# Minibinder designs against an Anaerolineae nucleotidyltransferase

The target was a nucleotidyltransferase from Anaerolineae.

Target sequence: MYRCRGAGRFSARQRQGQINRQPEKRIEIELKMANAKQTNLDLSLLEKALTSLSQLYQRVSDPRFMAGQDDVIRWGLQAGLIQNLEFTYEICWKTIKRWLEINATSQMMDGLTRRELFRMAAENHLIISVEDWMVFHDLRNQTSHRYDQELAADAQVLIGDFILAAQNLLTYLKAHND

Starting binder sequence: QSSLEDLKEILNFLSDNRDAQKYLQEEDDGGDPDNPDFQETMEDRIEIVEEFMEKVEKAIEKLEEKLS

Modelled complex:
């Protein structure tokens, strides 16, 4: 009688320190209680924020649409894009933190640096590249003082990269939120 | 015409974002040691989104006035 490793889940047994768990009787009870307490992560906020960011980004990146707007509207759309970026990034790392708290037991998650958080996320396959997410962290910080300026082309490329990475994160979270 | 419809769609997206930021304002997030200034500004972020929404609303009103 073989349990495939679906005794719990597909979480690989790549014992990555304290992020991976020791699935004894306690772990099974904790997973059941986490699932019962919180049937699933509420991903609706992340999904709405990311949809709004993506659609606003597509509008701001469309030269025909922007050419039809006066200066006040163009400034407002760029400021909104920056605010949506900052907000969506915040939801991403908070959702990652919450997922790790639910699924990576016995470790306090408070007080981690962003790099430490993203390293744990990568170890748990939530993200692919810690360095990419550190770039997104820096992008969010850099944009916070540029509300009244035209976005540089490199910043616009990085916003596009963030949207793709956040969409991948959301897809992974949905697949593990059954 | 379709520009008006696009602006109204964008206004709806911004309204959803404002509501989401209000949700986040109520959460305890433990801080960000790499960037401690970031988290104290949730109220400022909501205010900035609302100011942007007002600008879009005024643009919509001007466009509607022009069309009839």

All structures and binding effects here were computed rather than measured, and may be mistaken.

## 1. Position 34

The first design changed the binder's D to E at position 34, in a loop. The starting binder had no reliably placed contacts. The variant was a keeper, predicted to bind far better, and became the baseline. E34 lay against target R114 and hydrogen-bonded to its backbone and to H137, while its own backbone bonded to target N141. The extra methylene probably brought the carboxylate within reach of its partners.

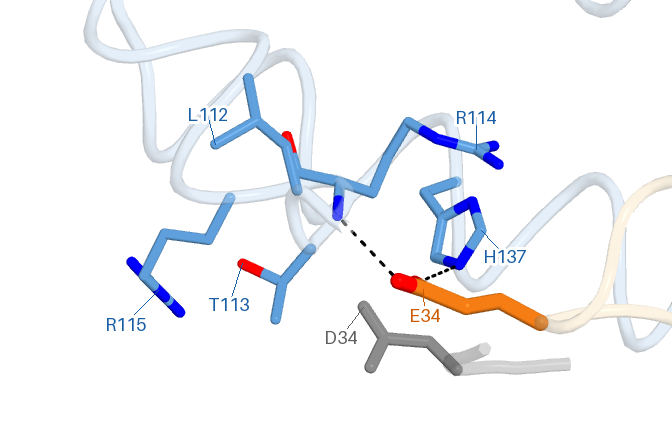
D to E at position 34 near target T113, R114 and H137, with the old side chain gray, the new one orange and target residues blue. Dashes in these pictures mark polar contacts in a single prediction; the text follows the consensus of the predictions, so the two can differ.

## 2. Positions 34 and 38

This design combined E to L at position 34 with F to V at position 38. Binder E34 had bonded to target R114, H137 and N141, and F38, in helix 2, had touched target E86 and E90. On this prediction, the pair would make binding far weaker, and it was dropped. The binder could no longer be placed reliably. Leucine cannot replace a carboxylate's hydrogen bonds and valine offers less surface, but the effects were not separated.

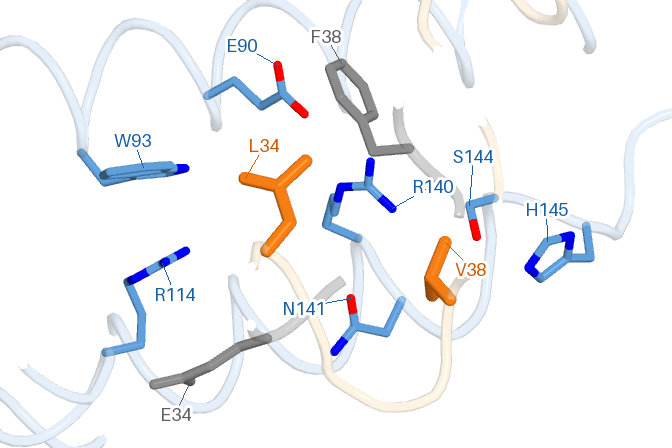
E to L at position 34 and F to V at position 38, near target E90, R114 and N141.

## 3. Position 48

The change was I to Q at position 48 in helix 2, where isoleucine had rested against target Y147. With it, the modelled binder plausibly bound worse, so the baseline stood. Q48 still touched Y147 and added a hydrogen bond to target Q83. However, the pose shifted, and binder N17 and Q21 lost bonds to target G80 and Q83, perhaps outweighing the gain.

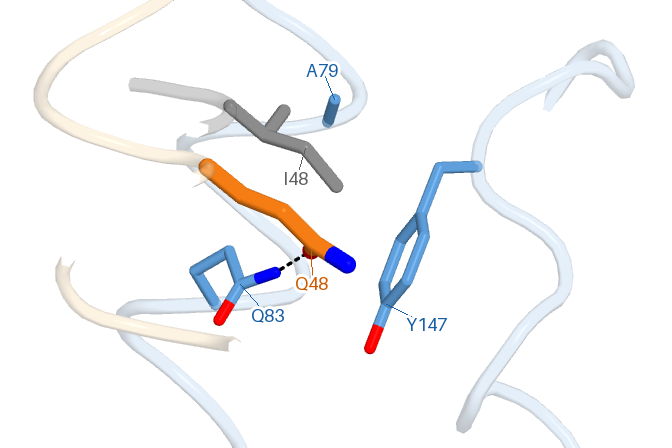
I to Q at position 48, near target A79, Q83 and Y147.

## 4. Position 14

In helix 1, L became F at position 14. The leucine had only grazed target G76 and G80. The variant was predicted to engage the target far more strongly than the baseline, and replaced it. In a shifted pose, F14 sat against target G76 and L77, and binder D6 gained a hydrogen bond to target Q69. Glycine leaves a shallow hollow on a helix, which the larger ring probably filled better.

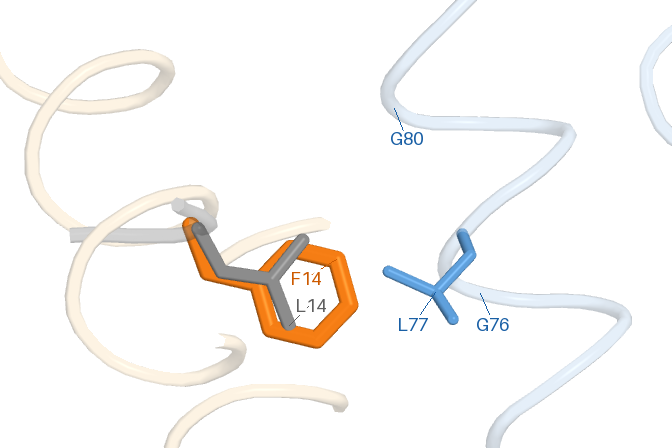
L to F at position 14, near target G76, L77 and G80.

## 5. Positions 52 and 55

Helix 2 received F to I at position 52 and K to R at position 55. Both old residues had touched target V72, and F52 also met G76. With both changes, the modelled binder held the target far less firmly, and neither was kept. I52 moved to target W75 and A79, and R55 to W75. Binder S2 and D6 lost their hydrogen bonds to the target's G68–Q69 segment, suggesting that the shift unseated the binder's N-terminal end.

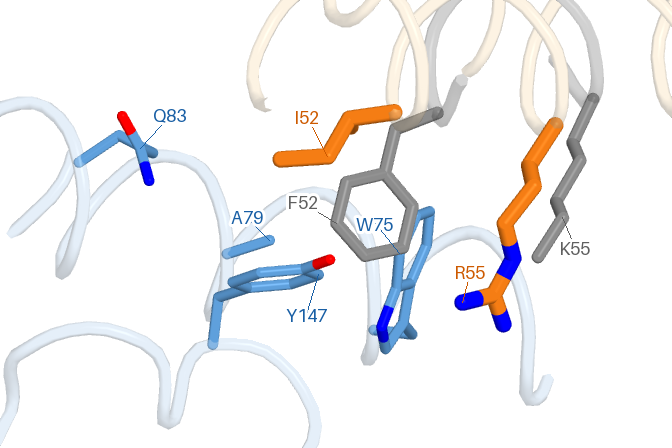
F to I at position 52 and K to R at position 55 near target W75 and A79, with the old binder overlaid on the new pose.

## 6. Position 9

This design changed E to K at position 9 in helix 1, where glutamate had formed a salt bridge with target R59. The variant was predicted to bind far worse and was dropped. K9 found no stable partner, and binder S2 and D6 lost their bonds to target Q69. The charge reversal likely turned attraction to R59 into repulsion.

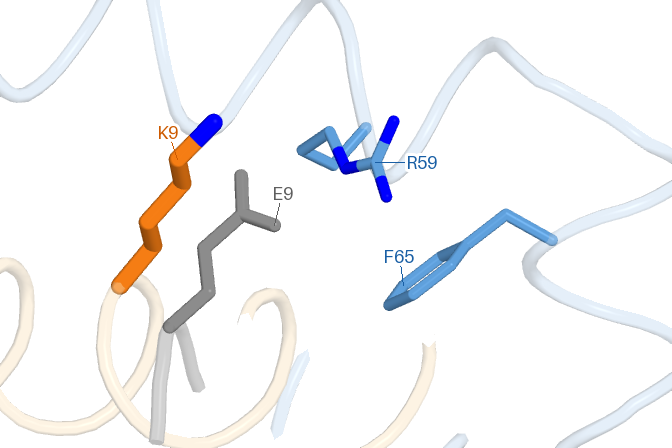
E to K at position 9, near target R59 and F65.

## 7. Position 6

The change was D to N at position 6 in helix 1. The aspartate had touched target F65 and hydrogen-bonded to Q69. On this prediction, binding would be far weaker, so D6 stayed. N6 still met F65, but both it and binder S2 lacked the bond to Q69. The similarly sized amide was probably a poorer hydrogen-bond acceptor than the carboxylate.

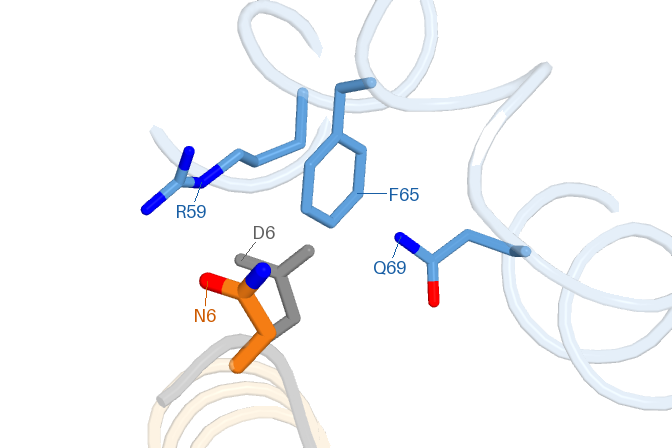
D to N at position 6, near target R59, F65 and Q69.

## 8. Position 52

Here F to I at position 52 was made alone, replacing the ring that lay on target V72 and G76. The modelled binder plausibly bound far worse, and the change was discarded. I52 touched target G76 and A79, the pose shifted, and the same N-terminal bonds disappeared as in design 5. This change alone thus sufficed for a large predicted loss, possibly because a branched side chain fits that surface less well than a flat ring.

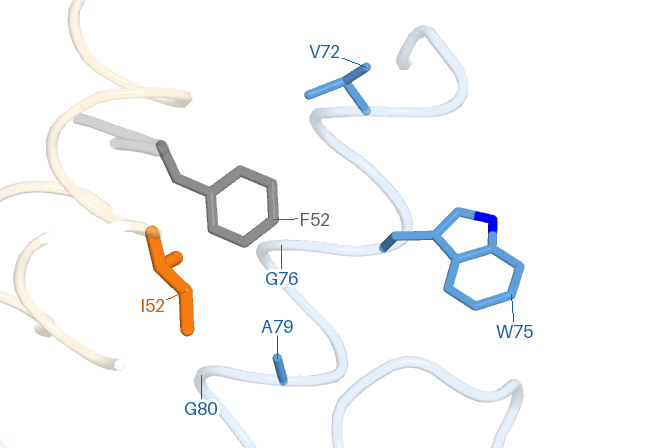
F to I at position 52, near target V72, G76 and A79.

## 9. Positions 33 and 48

This design paired P to I at position 33, in the loop, with I to Q at position 48. Binder P33 had brushed target R114, and I48 had rested on Y147. The variant was predicted to engage the target more strongly than the baseline, and both changes were carried forward.

I33 only skimmed target G111, while Q48 hydrogen-bonded to Q83. Binder D16 and R45 gained bonds to target S52 and the S144 backbone, respectively, although salt bridges to target K94 and R140 were lost. Q48 had fared worse in design 3, before F14 was present, so its value may depend on context. Neither change could be credited alone.

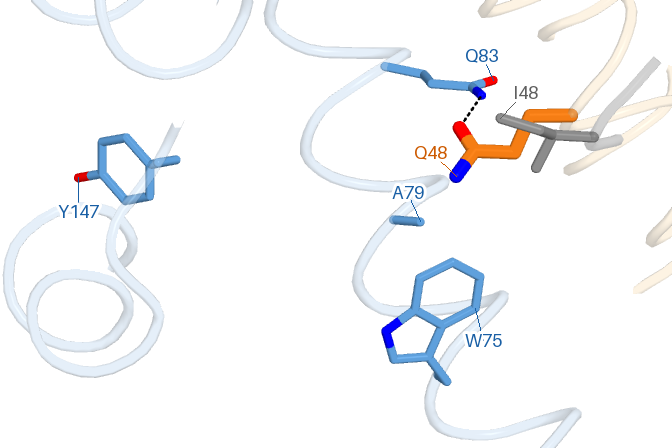
I to Q at position 48, near target W75, Q83 and Y147.

## 10. Position 38

The change was F to L at position 38, where the ring had leaned on target E90. With leucine, the modelled binder held the target less firmly, so F38 was retained. L38 still touched E90, so the local contacts did little to explain the result. Farther away, binder N17 lost its bond to the target's G80 backbone.

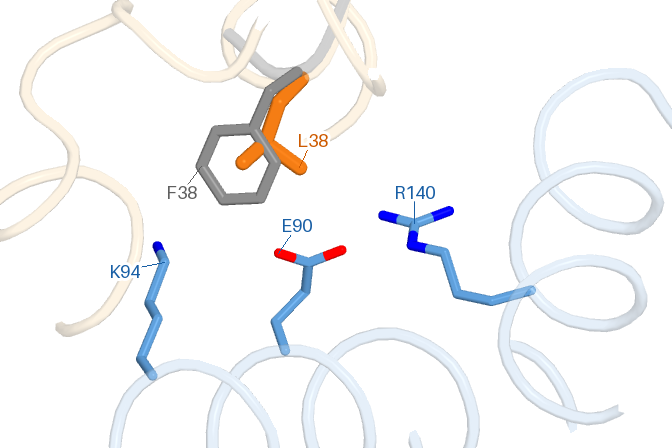
F to L at position 38, near target E90, K94 and R140.

## 11. Positions 16 and 20

Helix 1 received D to N at position 16 and A to F at position 20. Binder D16 had hydrogen-bonded to target S52, and A20 had touched target F87. The variant was predicted to bind worse and was dropped. N16 kept the bond, and F20 reached target L45, K48, A49 and S52 as well as F87. Meanwhile, binder F14 lost target L77, and N17 and Q21 lost contacts with Q83, suggesting a less snug fit along the helix.

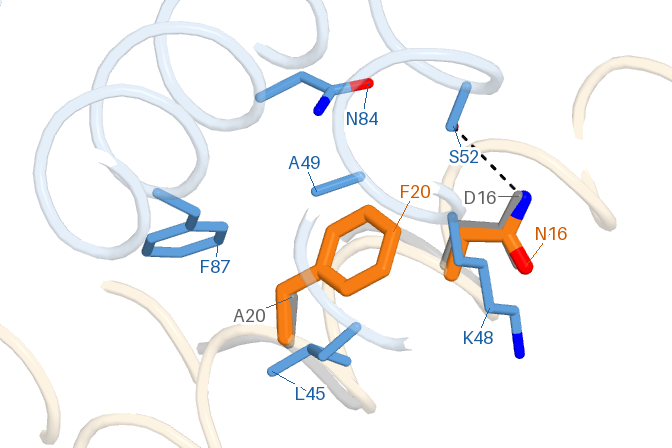
D to N at position 16 and A to F at position 20, near target L45, K48, S52 and F87.

## 12. Position 20

Next, A to F at position 20 was made alone, replacing the methyl group beside target F87. On this prediction, binding would be weaker, so alanine stayed. F20 made the same broad contacts as in design 11, with the same losses at target L77 and Q83. The bulky ring probably gained its contacts by displacing its neighbours.

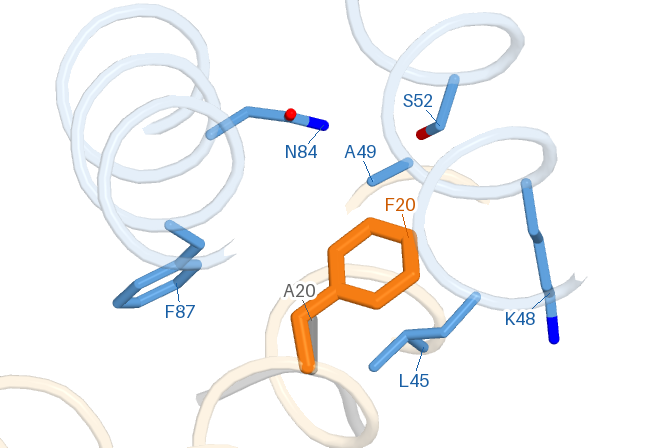
A to F at position 20, near target L45, K48, S52 and F87.

## 13. Position 16

This design made only D to N at position 16, where aspartate had touched and hydrogen-bonded to target S52. The modelled binder plausibly bound about the same, and the baseline was unchanged. N16 preserved the hydrogen bond, so the charge seemed dispensable here. Together with design 12, this pointed to F20 as the problem in design 11.

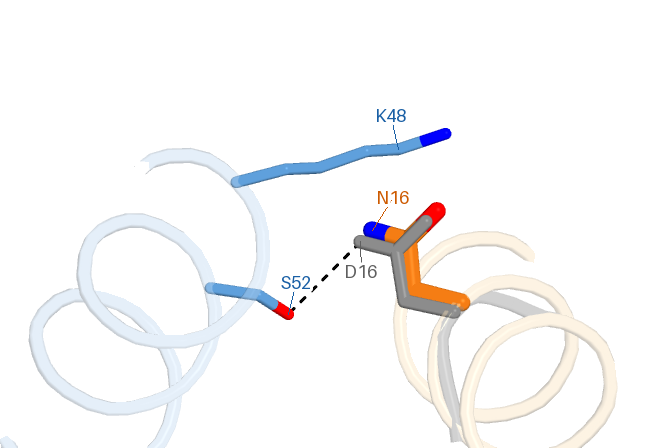
D to N at position 16, near target K48 and S52.

## 14. Position 17

The change was N to S at position 17 in helix 1. The asparagine had touched target F87 and hydrogen-bonded to Q83 and the G80 backbone. The variant was predicted to engage the target far less strongly than the baseline and was set aside. S17 bonded to target N84 instead, the pose shifted, and binder D16 lost target S52. Serine was probably too short to bridge the original partners.

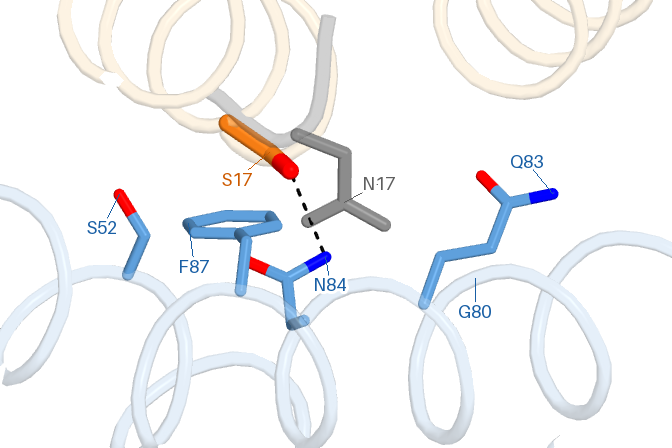
N to S at position 17, near target G80, Q83, N84 and F87.

## 15. Position 14

This design changed F to V at position 14, where the ring had covered target G76 and L77. With valine, the modelled binder held the target far less firmly, so F14 remained. V14 made no lasting contact, and binder D16 and N17 lost bonds to target S52 and Q83. Like the original leucine, valine seemed too small to fill the hollow.

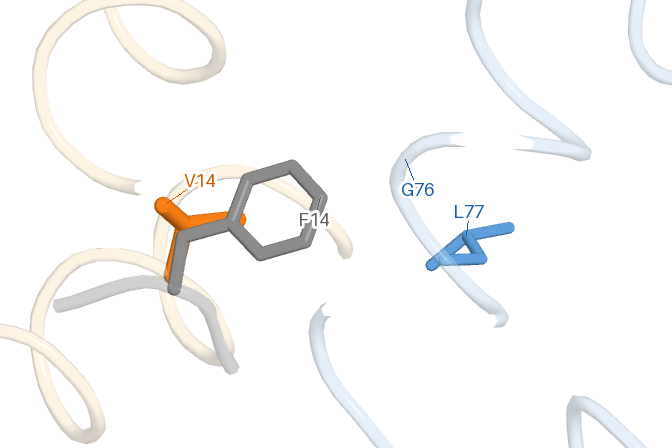
F to V at position 14, near target G76 and L77.

## 16. Position 32

In the loop, D became G at position 32. The aspartate had touched target W93 and formed a salt bridge with R114, despite lying near the like-charged E90. The variant was predicted to bind far worse and was dropped. G32 had no persistent contact. Losing the salt bridge and loosening the loop probably cost more than any relief from repulsion.

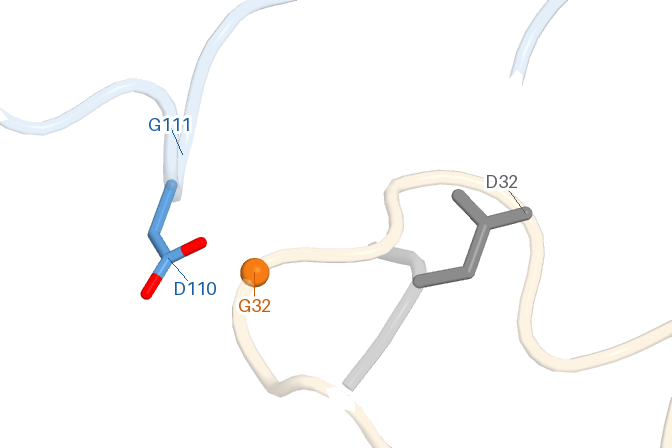
D to G at position 32 near target D110 and G111, with the old binder overlaid on the new pose.

## 17. Position 34

The change was E to A at position 34. The glutamate had lain against target T113 and R114, hydrogen-bonding to the R114 backbone and H137. On this prediction, binding would be far weaker, so E34 stayed. A34 did not reliably reach the target. Alongside the results with aspartate and leucine, this suggested that both length and a hydrogen-bonding tip mattered.

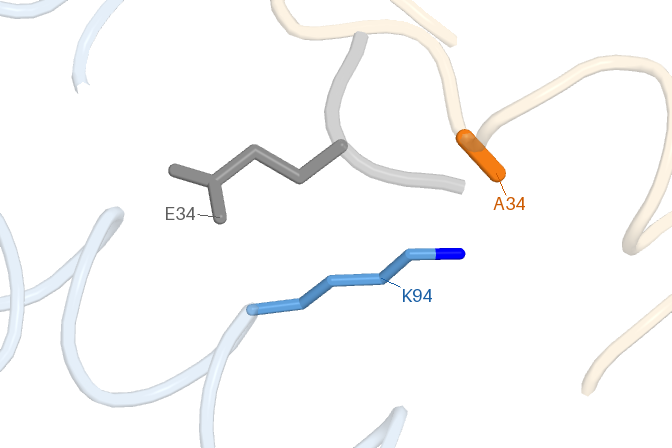
E to A at position 34 near target K94, with the old binder overlaid on the new pose.

## Final design and what the target favored

Design 9 was the best overall, with a confidently modelled interface and far better predicted binding than the start. It carried L to F at position 14, P to I at position 33, D to E at position 34 and I to Q at position 48.

Final binder sequence: QSSLEDLKEILNFFSDNRDAQKYLQEEDDGGDIENPDFQETMEDRIEQVEEFMEKVEKAIEKLEEKLS

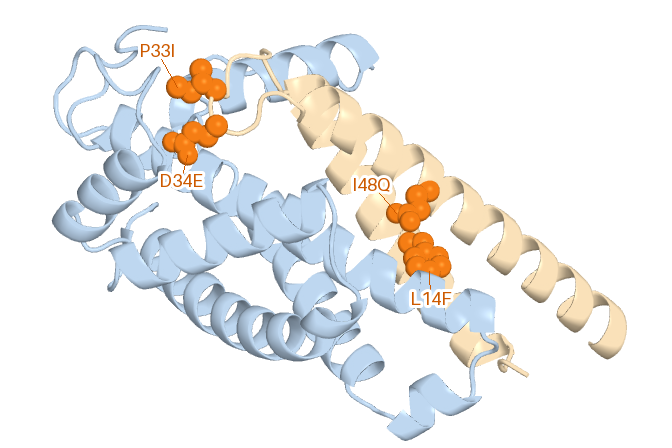
The final complex, with the target pale blue, the binder pale orange and side chains that differ from the start shown as orange spheres.

The predictions favored aromatic rings at binder positions 14 and 52, over the target helix around G76, and at position 38, beside target E90. They favored acids in two places: D6 and E9 facing target Q69 and R59, and loop residues D32 and E34 facing target R114, with E34 also reaching H137.

Between these sites, binder N17 supplied an amide that bridged target G80 and Q83, and position 20 did better small. Position 16 accepted D or N, while I33 and Q48 helped only as a tested pair. Binder I10, F13, Y23 and L24 added nonpolar contacts but were never varied.

The predictions argued against shrinking the rings, shortening N17 or E34, removing or reversing the charge at 6, 9, 32 or 34, and adding bulk at 20, where new contacts came at the expense of existing ones.